Changes to a minibinder against a bacterial nucleotidyltransferase

The target is a bacterial nucleotidyltransferase, possibly a single domain of it.

Target sequence: MRKQEALTLLANHQNTLKNFGVKSLMIFGSVARDEAHINSDVDLLVEFDRPVGLFTFVRLKRYLEEILERSVDLGTPDSLKLDLREPVFQEAIRAF

Starting binder sequence: NEDEDAEITEEDLSLFRSASRLFADYEKAVKNPKDNSPVASMRRSLFKKYKDEFPYKRRRLAPYQ

A model of the two together, with the target as the first chain:
């Protein structure tokens, strides 16, 4: 999946994503570097505006996989080990 | 109406199966700590965050009160 394609899809579904409590969403990894293969997973960082439980998190992941038609690895910025945050944030691209 | 909502729905089962698959992937990351990728880091952290919310299949009846 190309970077701009993913950004456009995520931005177009922004209102529904906000209903899950999503405040912001960033792409990182191979898609953000434009190095993804045709069926590569999409790596996403989500910031929530409130605490989110497991089943809302799973619903969000399923929804993201539906709109992107790819497997999604979904995490939060604080789910990254401290020494991994800076390299990931440098390549990350905000969808919204 | 409480009578109509006593049963587990098909949607609930579908969501439970999705959570089970997610936790299987998370558990693999926990069992392979040598993987230093950002995705493995996220999966291990999310396992710890959500493990207590996942229903236990072999769970006993609620602790005696």
């Amino acid at each position: 999946m190309r970077k701009q394609e993913a950004l456009t899809l995520l931005a177009n579904h922004q209102n529904t994503l906000k209903n899950f409590g999503v405040k912001s969403l960033m792409i990182f990894g191979s898609v953000a570097r434009d190095e993804a293969h045709i069926n590569s997973d999409v790596d996403l960082l989500v910031e929530f505006d409130r605490p989110v439980g497991l089943f809302t998190f799973v619903r969000l992941k399923r929804y993201l996989e539906e709109i992107l038609e790819r497997s999604v690895d979904l995490g939060t910025p604080d789910s990254l080990k401290l020494d991994l945050r800076e390299p990931v944030f440098q390549e990350a691209i905000r969808a919204f | 109406n409480e009578d109509e909502d006593a049963e587990i729905t098909e949607e609930d089962l579908s969501l439970f199966r999705s959570a089970s698959r997610l936790f299987a992937d998370y558990e693999k990351a926990v069992k392979n700590p040598k993987d230093n990728s950002p995705v493995a880091s996220m999966r291990r952290s999310l396992f710890k965050k959500y493990k207590d919310e996942f229903p236990y299949k072999r769970r006993r009846l609620a602790p005696y009160q």

Every structure and every effect on binding described here is computed, not measured.

The first candidate makes the change F16->Y in helix 2 of the binder and is predicted to be tolerated, with no gain. Either ring only grazes target F55, so the added hydroxyl probably has little to act on. Binder M42 loses its contact with target S79 at no evident cost. The starting design remains the incumbent, the best design so far.

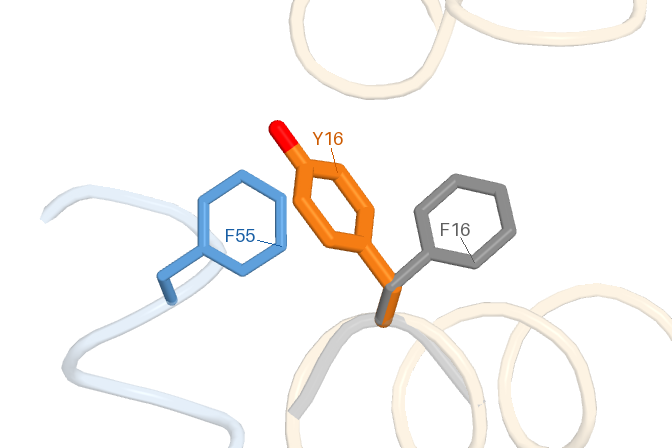
F16->Y beside target F55, with the old side chain in gray, the new one in orange and the target in blue. Here and below, any dashes link polar atoms that lie close in one sampled model; the discussion ignores those that don't recur across predictions.

The next candidate combines L22->S in helix 2 with M42->F and Y50->I in helix 3, and the calculation strongly disfavors it. In the incumbent, L22 lies against target K61, and M42 sits among target F28, D73, G75, S79 and L80. Binder Y50 covers target G53, L54 and F57 while hydrogen bonding to the backbone of V52. The candidate cannot be placed reliably on the target, so its contacts are unknown and no single change can be blamed.

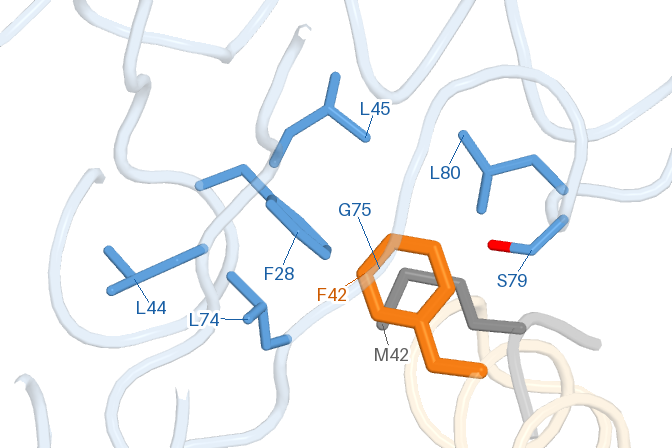
M42->F among target F28, L45, G75, S79 and L80.

L15->K, alone in helix 2, gives a much poorer predicted binder. The leucine rests on target F55, V58 and R59, whereas the lysine keeps only R59, and binder F23 also comes away from target L54. The likely cost is lost hydrophobic packing, compounded by a positive charge beside an arginine.

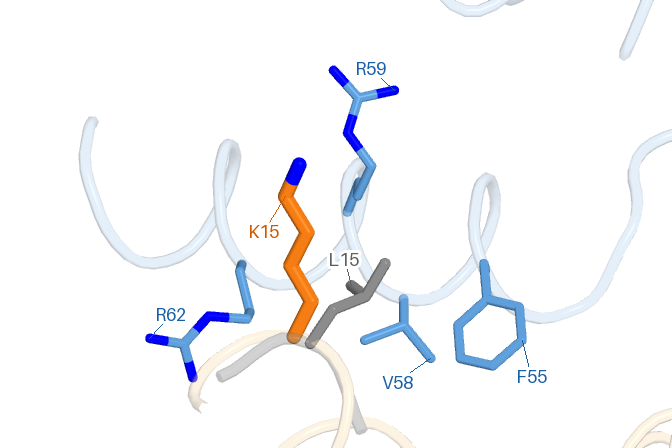
L15->K with target F55, V58, R59 and R62.

R43->Y in helix 3 comes out ahead in the prediction. The arginine forms a salt bridge with target D73, and the tyrosine replaces it with a hydrogen bond to the same residue. A charged partner is apparently unnecessary here, and a stiffer, neutral donor may fit the site better, although the contacts alone do not show why. This candidate becomes the incumbent, and Y43 is carried forward.

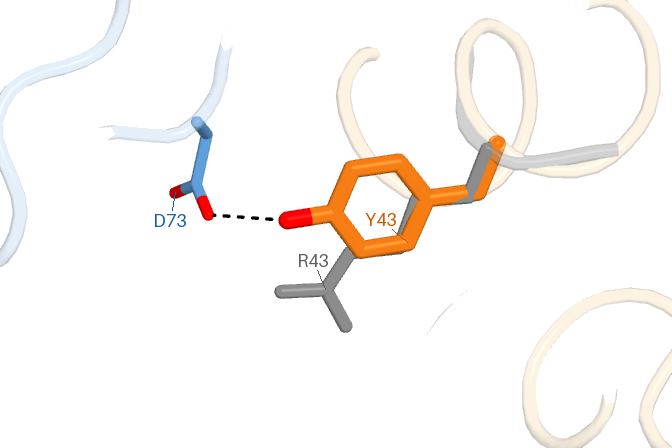
R43->Y next to target D73.

F16->Y in helix 2, N36->D in the loop and L61->Y in helix 3 together come out level with the new incumbent. Position 16 gives up a marginal contact with target F55. Position 36 goes from brushing target K81 and L84 to brushing only L84, and neither side chain at 61 holds a lasting contact. All three appear peripheral in this design, and none is kept.

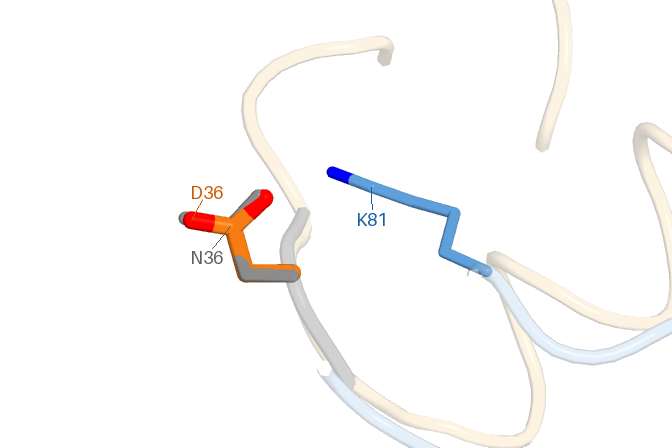
N36->D near target K81.

Pairing F16->Y and N36->D with R21->K in helix 2 is neither favored nor disfavored by the calculation. The first two changes again shed faint contacts with target F55 and K81. Binder position 21 keeps its positive charge and engages the target with neither side chain, which fits the flat result. The incumbent stays.

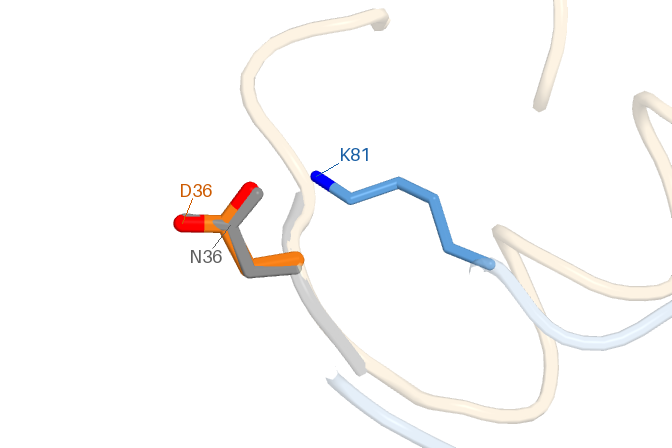
The loop change N36->D, shown with target K81.

A candidate with E11->Q and F23->A in helix 2 and M42->L in helix 3 falls far behind in the prediction. The incumbent uses E11 for salt bridges with target R59 and R62, F23 to cover target L54, and M42 to reach target F28, G75, S79 and L80. The changes remove a charge, delete a ring and swap a flexible chain for a branched one. Any of these could matter, but no dependable bound structure emerges to tell them apart.

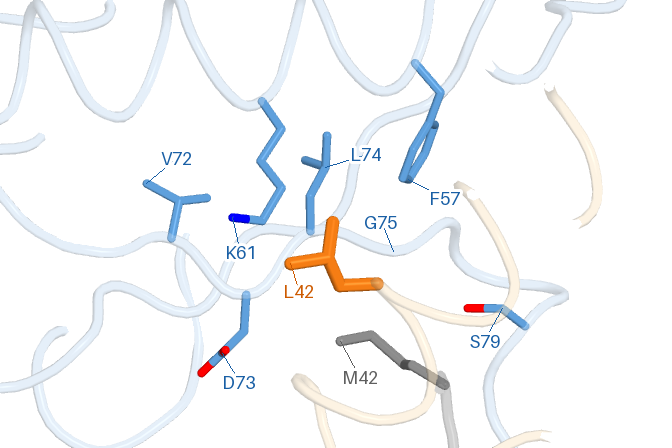
M42->L laid onto the earlier design's pose, with target residues including F57, D73, G75 and S79.

N36->D in the loop, now with F54->Y and P55->A in helix 3, is strongly favored by the calculation. Locally, little differs: binder Y54 lies on target L54 as the phenylalanine does, D36 skims target L84, and position 55 still has no persistent contact. The gains appear in helix 2, where S18 hydrogen bonds to target R62, A19 meets target L54 and L22 reaches target F57.

Proline lacks the backbone NH that a helix normally uses, so alanine may regularize helix 3 and help both helices settle. That is an inference, since none of these changes is tested alone. All three join Y43 in the new incumbent.

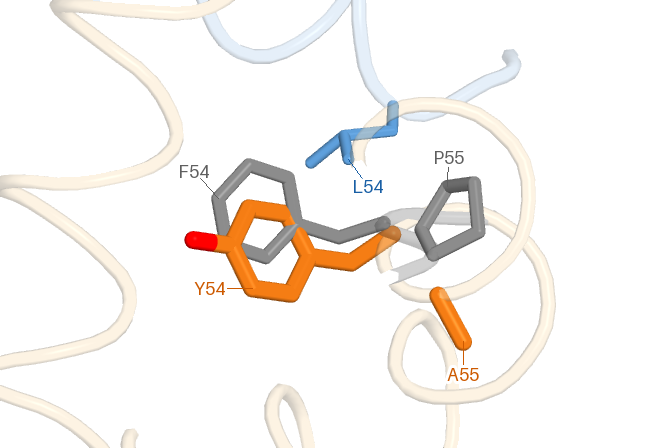
F54->Y and P55->A beside target L54.

V39->N in helix 3 makes an equally good predicted binder. Valine simply leans on target D73, while asparagine hydrogen bonds to target D43 and D73. Elsewhere, binder L15 gains target V58 and binder M42 loses target D73. The new bonds may only repay the cost of stripping water from polar groups. V39 is retained.

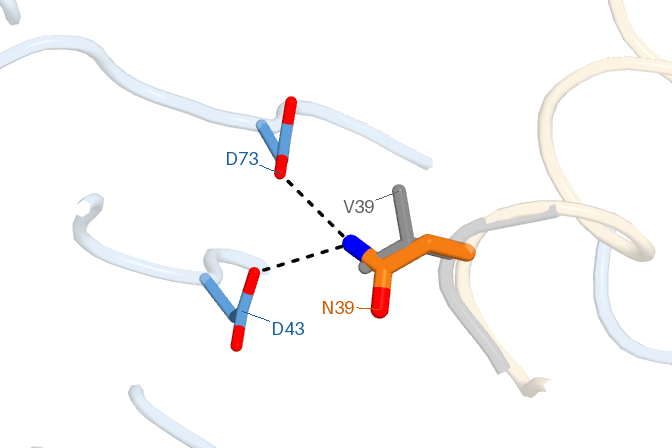
V39->N with target D43 and D73.

D12->E in helix 2 leaves the prediction essentially unchanged. The longer side chain has the same charge and the same glancing contact with target F55. Binder L15 slips off target R62 without apparent consequence, and the change is not adopted.

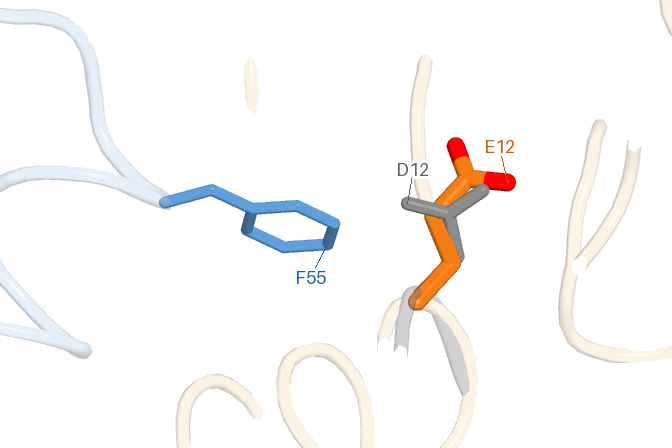
D12->E near target F55.

A19->L in helix 2 is predicted to be damaging. Alanine touches target L54, and leucine extends over L54, F55 and V58, but other contacts give way. Binder S18 loses its hydrogen bond to target R62, while binder L22 and L61 leave target F57 and F55, respectively. The larger side chain probably acts as a wedge, gaining contact for itself at the expense of the surrounding fit.

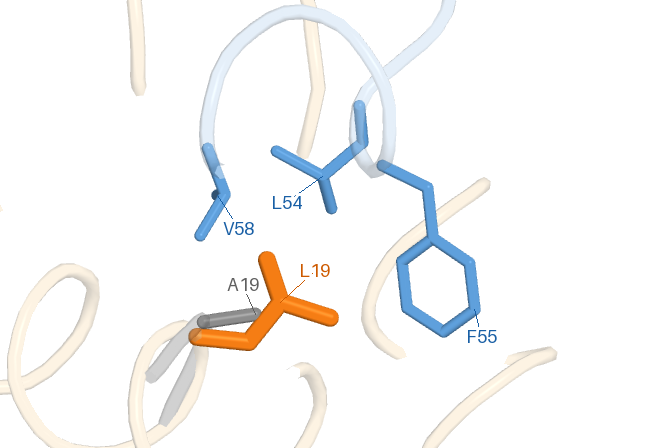
A19->L against target L54, F55 and V58.

L15->W in helix 2, with L46->Y and K57->W in helix 3, yields a poorer predicted binder. Position 15 shifts from target F55, R59 and R62 to L54, F55 and V58, with a hydrogen bond to the F55 backbone. Binder Y46 keeps target F57 and S79, adds G75 and hydrogen bonds to T76. However, W57 lacks the lysine's contact with target F55, binder L61 also leaves F55, and binder A19 leaves target L54. The added bulk may disturb more than it contributes, though the individual effects cannot be separated.

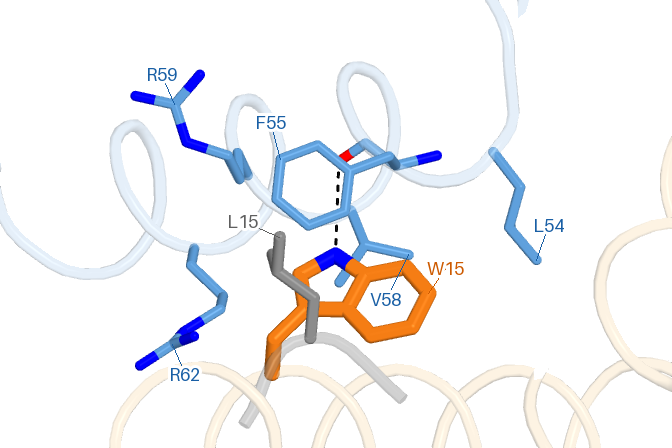
L15->W with target L54, F55, V58, R59 and R62.

E11->P in helix 2, with V39->A and Y50->A in helix 3, is predicted to be severely damaging. E11 only brushes target R59 in this incumbent, and proline loses even that, while A39 retains just a trace of the contact with target D73. Binder A50 gives up the hydrogen bond to the target V52 backbone and nearly all the packing on G53, L54 and F57. A new salt bridge from binder K49 to target D78 does not compensate. The missing tyrosine is the most visible loss, but proline could also strain helix 2.

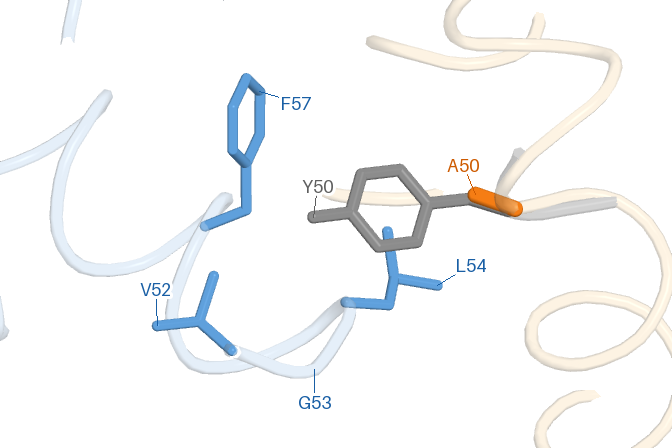
Y50->A beside target V52, G53, L54 and F57.

D12->L, L15->M and A19->L, all in helix 2, come out far behind in the prediction. Position 12 loses its faint contact with target F55, M15 keeps target F55 but not R59 or R62, and L19 reaches only target L54. Binder S18 and L22 part from target R62 and F57, just as with A19->L alone, and binder E53 leaves target G53. Crowding at 19 plausibly contributes again, and extra hydrophobic surface does not rescue the fit.

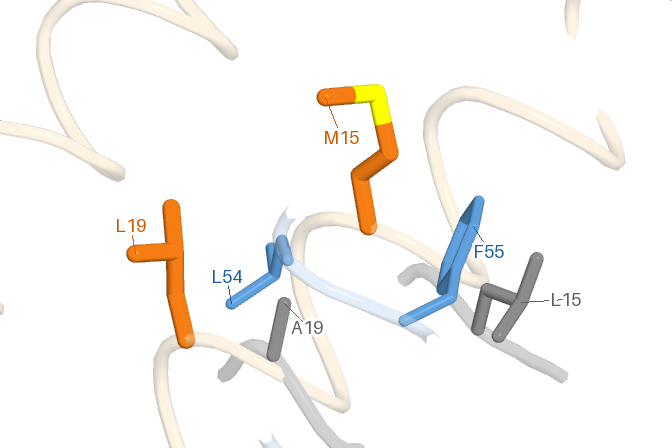
L15->M and A19->L with target L54 and F55, the old binder laid onto the new pose.

S20->R in helix 2 is predicted to be tolerated. Neither serine nor arginine makes a sustained contact with the target, which probably explains why so different a side chain is accepted. Binder L15 picks up target V58, but without overall benefit, so S20 stays.

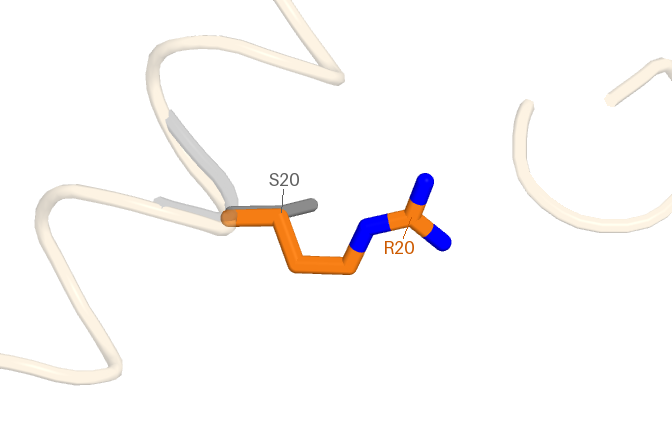
S20->R, with no target residue near enough to be drawn.

F16->A and L22->F in helix 2, together with D36->E in the loop, are disfavored by the calculation. Positions 16 and 36 keep their light contacts with target F55 and L84. Position 22 trades target F57 for V58 and R62 while staying on K61. Meanwhile, binder A19 and F23 both lose target L54, and binder L46 loses target S79. The ring at 22 may be displacing its neighbors, although it is not tested by itself.

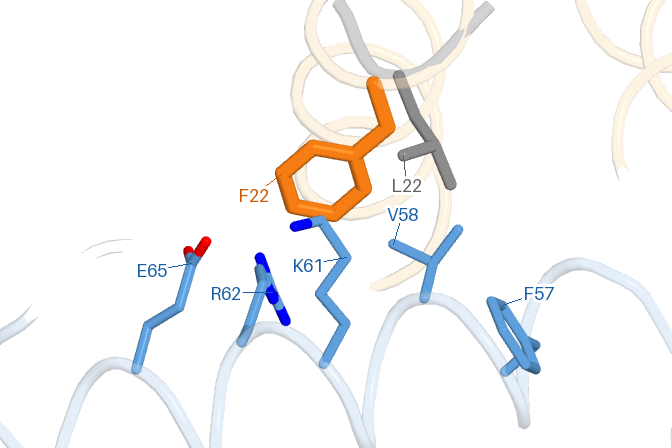
L22->F among target F57, V58, K61, R62 and E65.

S18->A in helix 2, with Y50->V and E53->Y in helix 3, produces a far poorer predicted binder. A18 touches target V58 instead of hydrogen bonding to R62. Binder V50 keeps only target L54, and Y53 loses both the glutamate's packing on target G53 and L54 and its hydrogen bond to the L54 backbone. The whole binder shifts, breaking the bond from its S14 to target R62 and bringing its R21 close to that like charge. The replaced residues seem to help, as a group, to hold the binder in register.

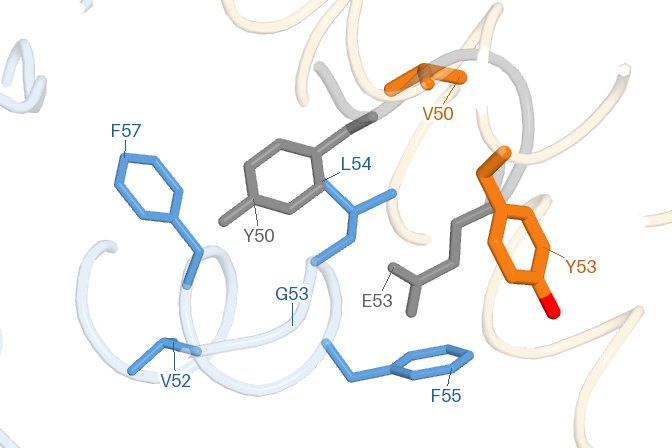
Y50->V and E53->Y with target V52, G53, L54, F55 and F57.

K57->R in helix 3 comes out even with the incumbent in the prediction. Both long, positively charged side chains lie against target F55, and arginine appears to add nothing that lysine does not supply. K57 is kept.

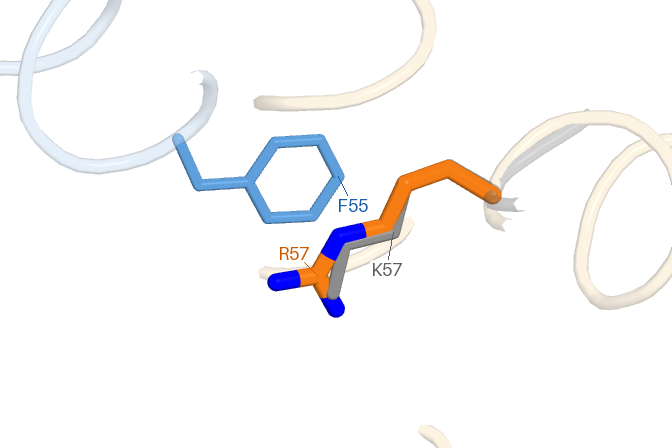
K57->R against target F55.

The best design overall carries N36->D, R43->Y, F54->Y and P55->A. It is a far better predicted binder than the starting design, and its interface is modelled with confidence.

Final binder sequence: NEDEDAEITEEDLSLFRSASRLFADYEKAVKNPKDDSPVASMYRSLFKKYKDEYAYKRRRLAPYQ

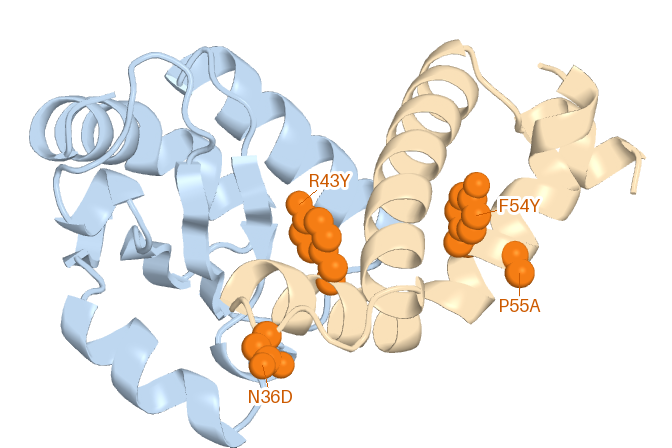
The whole final complex, with the target in pale blue, the binder in pale orange and the side chains that differ from the start as orange spheres.

The predictions favor a binder that closely covers the hydrophobic patch around target L54, F55 and F57. On helix 2, the clearest preferences are leucine over lysine at 15 and a small alanine over leucine at 19. Binder L22 and F23 extend the nonpolar face, while S14 and S18 supply small hydrogen bonding partners for target R62.

On helix 3, the favored design uses Y50 and E53 to combine packing with hydrogen bonds to the target backbone at V52 and L54. Its flexible M42 fits among target F28, G75, S79 and L80, and its L46 spans target F57 and S79. Support for these four comes only from contacts and grouped changes. Tyrosine at 43 is preferred to arginine opposite target D73, and D36, Y54 and A55 are favored as a set. Binder position 57 accepts lysine or arginine on target F55, and position 39 accepts valine or asparagine.

The calculation argues against a positive charge at binder position 15, extra bulk at 19, and combinations that shorten Y50, replace M42 or put larger rings at 15, 22 and 46. Conservative changes at the rim make little predicted difference, and added contacts are not favored when they displace those already in place.